# Tuning a nanobody against a DUF305 protein

The target is a DUF305 domain-containing protein from Alphaproteobacteria, possibly one domain of a longer chain. The site is a helical surface where alanines, threonines and isoleucines lie among charged side chains. Every structure and outcome here is computed, and none is measured.

Target: MSMKTISITMALFSAFLTSAHAQDHGAHTGHVTKSEASESASTKAYREASKKMHGDMSENYTGDADVDFVRGMIPHHQGAIDMARVQLQYGKDPEIRKLAEEVIKAQETEIATMKAWLASKGQ

Starting nanobody: EVQLVESGGGLVQPGGSLTLSCAASGFTDEIILMAWYRQAPGKKRELVAYINPDGNIYYMKSVKGRFTISRDNAKNSVYLQMNSLRAEDTAVYYCAAFILESPGGYWGQGTLVTVSS

A model of the two together, with the target as the first chain:
Amino acid sequence: MSMKTISITMALFSAFLTSAHAQDHGAHTGHVTKSEASESASTKAYREASKKMHGDMSENYTGDADVDFVRGMIPHHQGAIDMARVQLQYGKDPEIRKLAEEVIKAQETEIATMKAWLASKGQ
Amino acid sequence: EVQLVESGGGLVQPGGSLTLSCAASGFTDEIILMAWYRQAPGKKRELVAYINPDGNIYYMKSVKGRFTISRDNAKNSVYLQMNSLRAEDTAVYYCAAFILESPGGYWGQGTLVTVSS
Repeated sequence: MSMKTISITMALFSAFLTSAHAQDHGAHTGHVTKSEASESASTKAYREASKKMHGDMSENYTGDADVDFVRGMIPHHQGAIDMARVQLQYGKDPEIRKLAEEVIKAQETEIATMKAWLASKGQ
Repeated sequence: EVQLVESGGGLVQPGGSLTLSCAASGFTDEIILMAWYRQAPGKKRELVAYINPDGNIYYMKSVKGRFTISRDNAKNSVYLQMNSLRAEDTAVYYCAAFILESPGGYWGQGTLVTVSS
């Protein structure tokens, strides 16, 4: 069942290399704030999704390993969905776009299961 | 307004059958899972069964083989066919629906099932 959960999403990353800012010559002194000059809209969107995911996962643990796993995995899965949506907004490769759609569907199913299980624990 | 309305509860003898129904209305987002829970007096509420739109189903161990959950996606309705009922199945049964956009579930008011001679 689950090989698809191998978070392809986590290995990703793309495109930043276009930053071959290449050019230059000249008095290259100011480190252009490279981050600003080279950061594309998709990089910003991925960064925001990652930041939100990690913020949502940072919680007080209850000490129950099952509950704590589920509570952390829901925002983790939402982060994967958010990143897949960034791929669908900016990405062009049809095979990767199809993969992103599949990631969304699978993660939604797992989030639903985890929410239902948490509800059975009074959470 | 979002509503979940359960029906079909009642009094039945051991070994009998009941069908519970739950109709969901007012949802603007996709319901990604519908479930039945039950709560017997003095006990914690427990998950009985769930079904998602793709037809994946879960049953708690004590009801597997006796209960069948099904869903009509066009009507946003879920059903629980309960066969071979036992006294320990006596509980208030609640329908729940989950959407991705909300952290919690939406719940009906419950329908009482009593299994007794």

Numbering runs sequentially along each chain, not by an antibody scheme. All mutations are in the binder, and each variant is built on and compared with the incumbent, the best design so far.

## 1. What does S102E do in CDR3?

Binder S102 hydrogen-bonds to target K115 through its backbone.

Result: The variant scores about level with the starting design, which stays. E102 keeps the backbone bond but adds no salt bridge, so its charge seems to go unused.

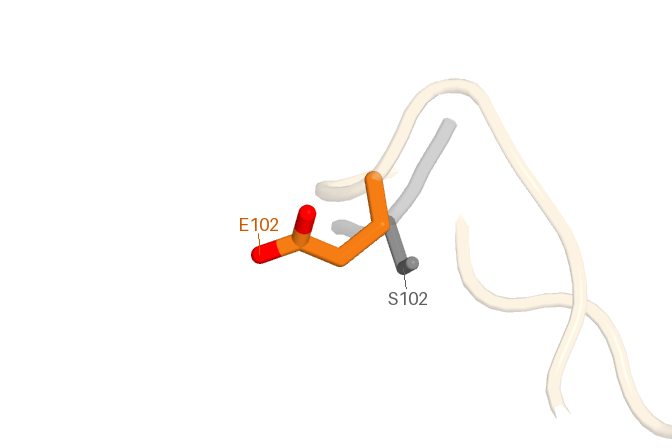
S102E, with the old side chain gray and the new one orange; target residues, blue in close-ups, are too distant to appear here. Each close-up shows one of several predicted models, with close polar atoms joined by dashes; the text follows the consensus of the predictions, so the two can differ.

## 2. How does S102R compare?

The same serine, with its backbone bond to target K115, becomes a long, positive arginine.

Result: Predicted binding is weaker, and no reliable pose emerges. Repulsion from target K115 is possible, but there are no contacts to confirm it.

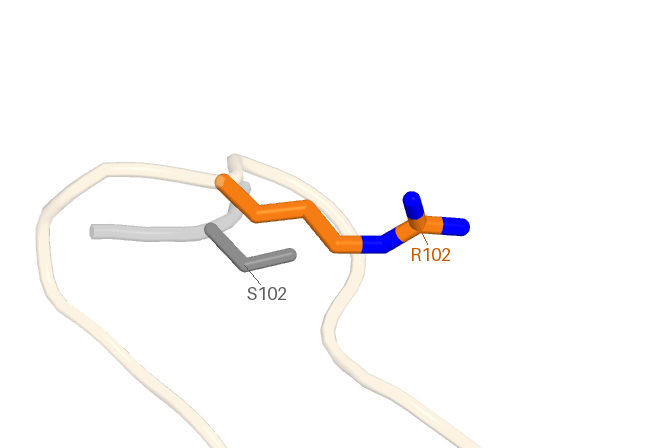
S102R, with no target residue near enough to draw.

## 3. What happens with Y50L in CDR2?

Binder Y50 rests against target T113 and hydrogen-bonds to it.

Result: This variant scores below the incumbent and cannot be placed with confidence. Leucine is hydrophobic, but may lack the reach and flat face of the ring.

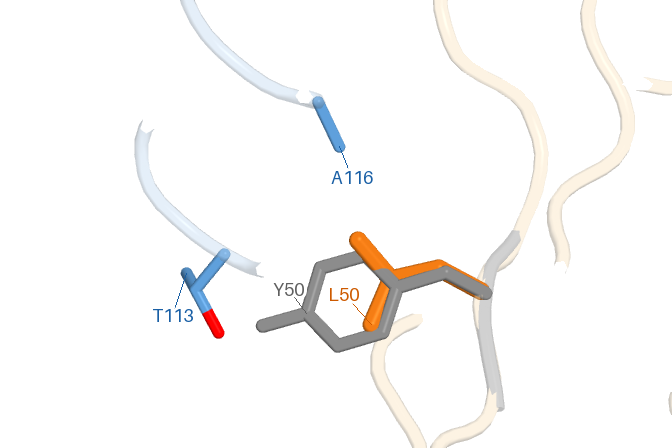
Y50L laid onto the earlier design's pose, beside target T113 and A116.

## 4. What does I32V+Y50E+D54G change?

In CDR1, binder I32 touches target A112. In CDR2, Y50 meets target T113, and D54 forms a salt bridge with target K105.

Result: The combination is predicted to bind more weakly, and its pose is uncertain. It shortens a hydrophobic side chain, replaces a ring and removes a salt-bridging acid, any of which could be responsible.

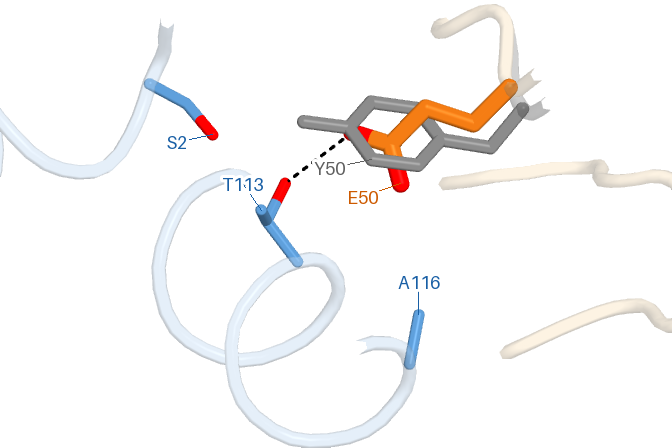
The Y50E mutation, with target S2, T113 and A116.

## 5. How does P53D fare?

Binder P53, in CDR2, makes no consistent contact with the target.

Result: P53D scores above the starting design and becomes the incumbent. The aspartate forms a salt bridge with target K105, a likely source of the gain.

Other contacts shift too. Binder L33 now meets target T113, and binder N52 meets target T109. Binder Y50 loses its hydrogen bond, and binder F98 its contact with target A119.

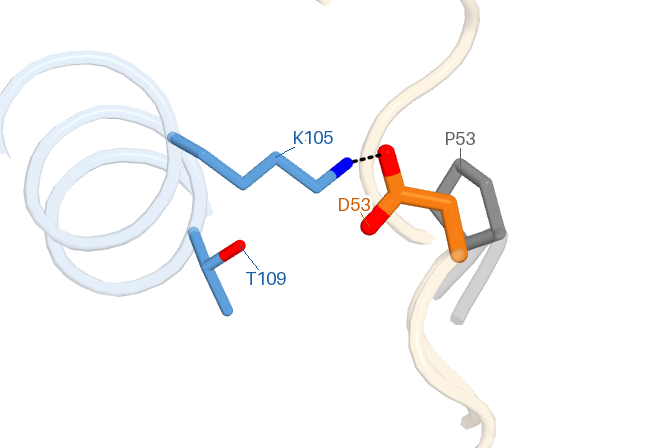
P53D, with target K105 and T109.

## 6. What comes of I32N+F98M+S102W?

Binder I32 lies against target E108 and A112. In CDR3, F98 covers target K115 and A116, while the S102 backbone bonds to that lysine.

Result: Predicted binding is far weaker, with no dependable pose. Lost hydrophobic packing or the bulk of tryptophan could explain it, but the effects cannot be separated.

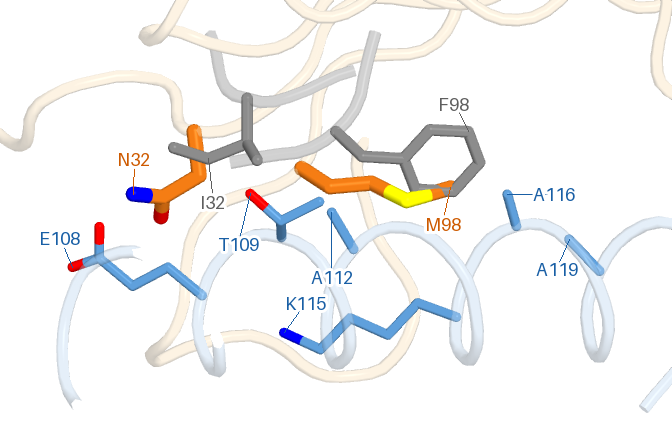
F98M and I32N, with target E108, T109, A112, K115, A116 and A119.

## 7. What does S102E do alongside D53?

Glutamate again replaces the serine whose backbone bonds to target K115, now in a binder carrying P53D.

Result: This time it scores below the incumbent, and its placement is unclear. Contacts offer no explanation, though the difference suggests that a mutation's effect can depend on its background.

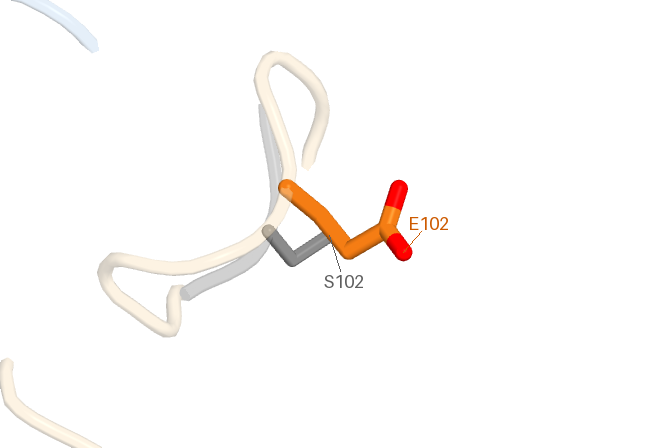
S102E, with no target residue within drawing range.

## 8. What is the effect of Y50S?

Binder Y50 still leans on target T113, now without a hydrogen bond. Serine offers a hydroxyl on a much shorter side chain.

Result: The variant scores far below the incumbent and finds no convincing pose. Together with Y50L, this suggests that the ring's packing is what counts.

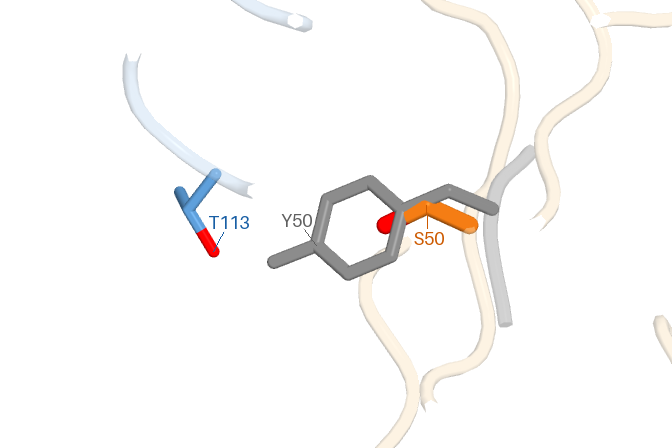
Y50S, beside target T113.

## 9. How does L33I play out in CDR1?

Binder L33 nestles against target A112, T113 and A116. Isoleucine is the same size but branches nearer the backbone.

Result: L33I is predicted to bind far more weakly, with no trustworthy pose. This patch of small residues probably selects for shape as well as hydrophobicity.

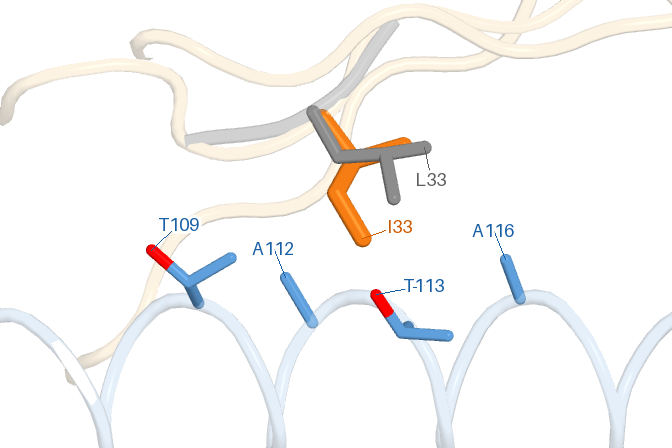
L33I laid onto the earlier design's pose, with target T109, A112, T113 and A116.

## 10. What about L100M in CDR3?

Binder L100 contacts target I81, E108 and I111, and its backbone hydrogen-bonds to target K115.

Result: Methionine scores below leucine and leaves the pose in doubt. Its flexible, unbranched chain may fill this largely hydrophobic patch less snugly.

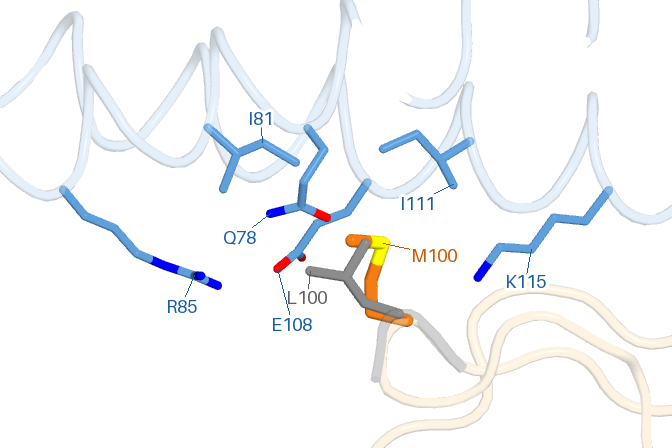
L100M, with target Q78, I81, R85, E108, I111 and K115.

## 11. What difference does I32L make?

Binder I32 sits against target E108 and A112. Leucine keeps its size and moves the branch outward.

Result: I32L is predicted to bind more tightly and is carried forward. L32 touches the same residues, so the contacts alone do not explain the gain; its shape may simply fit better.

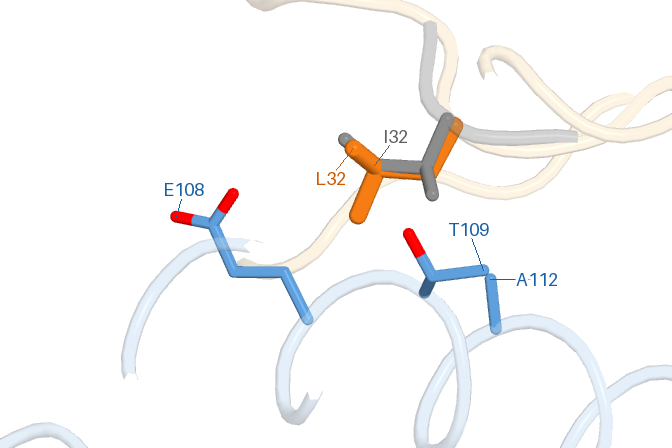
I32L, with target E108, T109 and A112.

## 12. Where does L32S lead?

A small, polar serine replaces the leucine lying against target E108 and A112.

Result: The variant scores far below the incumbent and cannot be placed reliably. Position 32 appears to need enough nonpolar bulk to reach the helix.

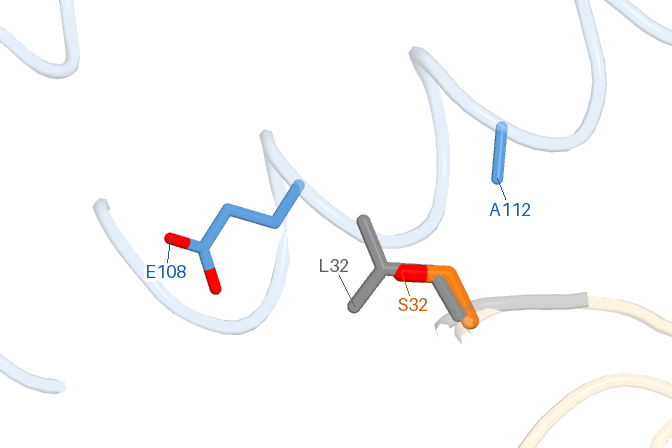
L32S, with target E108 and A112.

## 13. What does the charge reversal E30K do?

Binder E30, in CDR1, forms a salt bridge with target K105 but also sits near the negative target E108.

Result: E30K scores above the incumbent and replaces it. The salt bridge is gone and K30 lies near the like-charged target K105, so the contacts give no simple explanation. Relief of repulsion from target E108 may outweigh those costs.

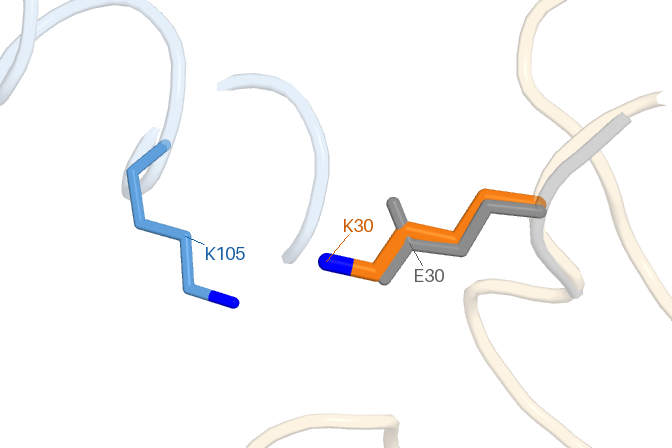
E30K, with the old binder laid onto the new pose, beside target K105.

## 14. How does P103W fare in CDR3?

Binder P103 only grazes target K115.

Result: The variant is predicted to bind more weakly, although W103 reaches target I74. The new contact may not repay the cost of fitting a bulky ring into the loop.

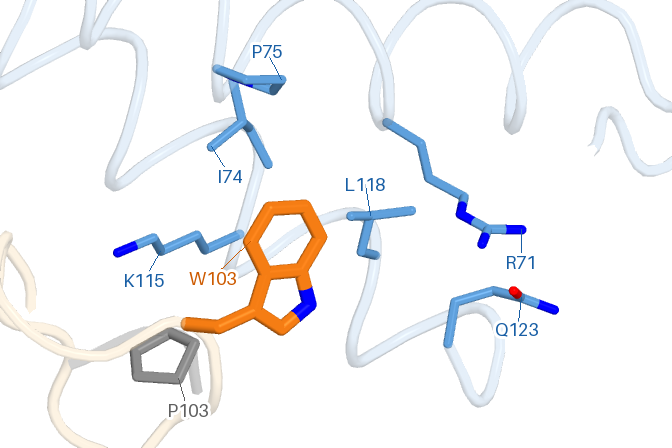
P103W, with target R71, I74, P75, K115, L118 and Q123.

## 15. What follows from N52D?

Binder N52, in CDR2, rests on target T109. Aspartate has a similar shape but is negative.

Result: N52D scores far below the incumbent, with no clear pose. A charge may be costly in this packed spot, especially beside binder D53 and D54.

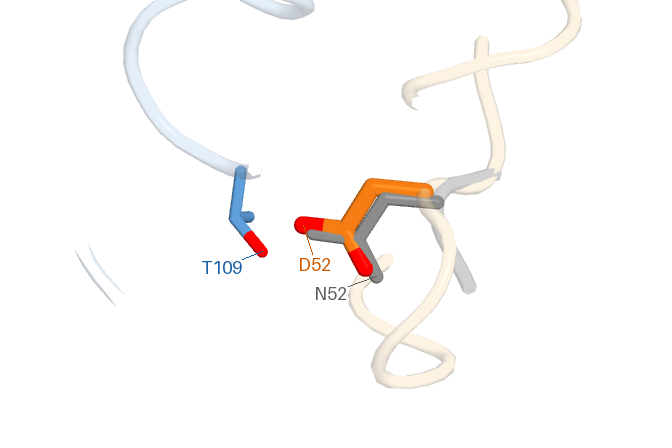
N52D laid onto the earlier design's pose, beside target T109.

## 16. What does I99T+P103E+G104N do to CDR3?

The backbone of binder I99 bonds to target K115, P103 brushes that lysine, and G104 has no lasting target contact.

Result: The trio is predicted to bind more tightly and becomes the incumbent. Contacts at all three positions are unchanged and leave the gain unexplained. A more polar loop may suit its surroundings, but no single mutation can be credited.

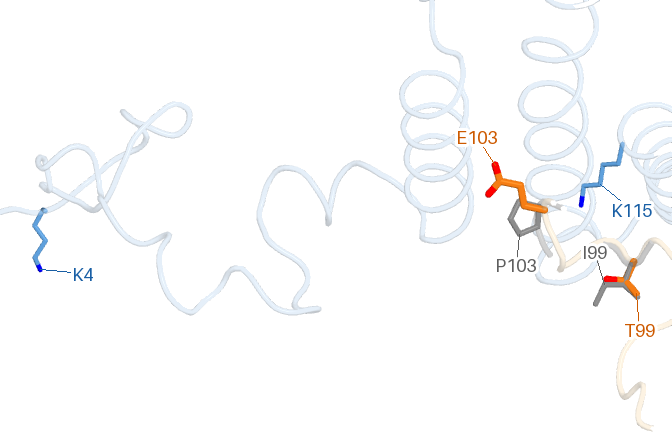
I99T and P103E, with target K4 and K115.

## What this target wants from a binder

The best design carries E30K+I32L+P53D+I99T+P103E+G104N. It scores far above the start, and its interface is predicted with confidence.

Final nanobody: EVQLVESGGGLVQPGGSLTLSCAASGFTDKILLMAWYRQAPGKKRELVAYINDDGNIYYMKSVKGRFTISRDNAKNSVYLQMNSLRAEDTAVYYCAAFTLESENGYWGQGTLVTVSS

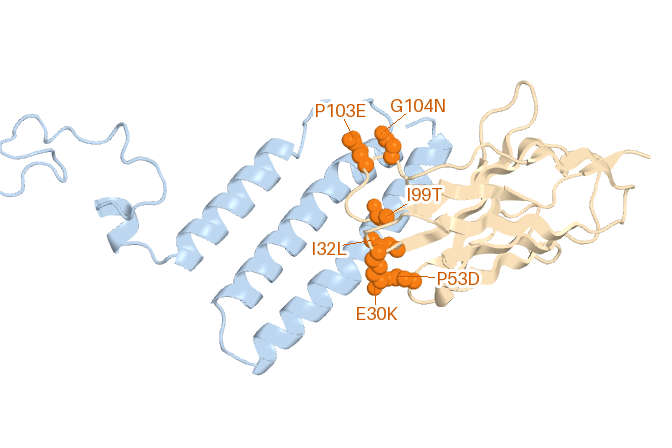
The final complex, with the target pale blue, the binder pale orange and side chains that differ from the start as orange spheres.

The predictions favor closely fitted hydrophobic side chains: leucines at binder positions 32 and 33 around target A112, leucine at 100 against target I81 and I111, and tyrosine at 50 on target T113.

In CDR2, they favor a neutral N52 followed by two acids. In the final model, binder D54 pairs with target K105, while binder D53 now hydrogen-bonds to target T109. At binder position 30, lysine is preferred to glutamate.

CDR3 holds target K115 through the backbones of T99, L100 and S102, with F98 packed alongside. The framework contributes too: binder Y37 and R45 hydrogen-bond to the target backbone at A116 and A119 respectively, and binder W107 rests on target A119, though no variant tests these three.

The predictions argue against small polar residues at binder positions 32 and 50, an acid at 52, charge at 102 and tryptophan at 103. Even mild-looking swaps such as L33I and L100M are disfavored, so side-chain shape deserves as much attention as chemistry.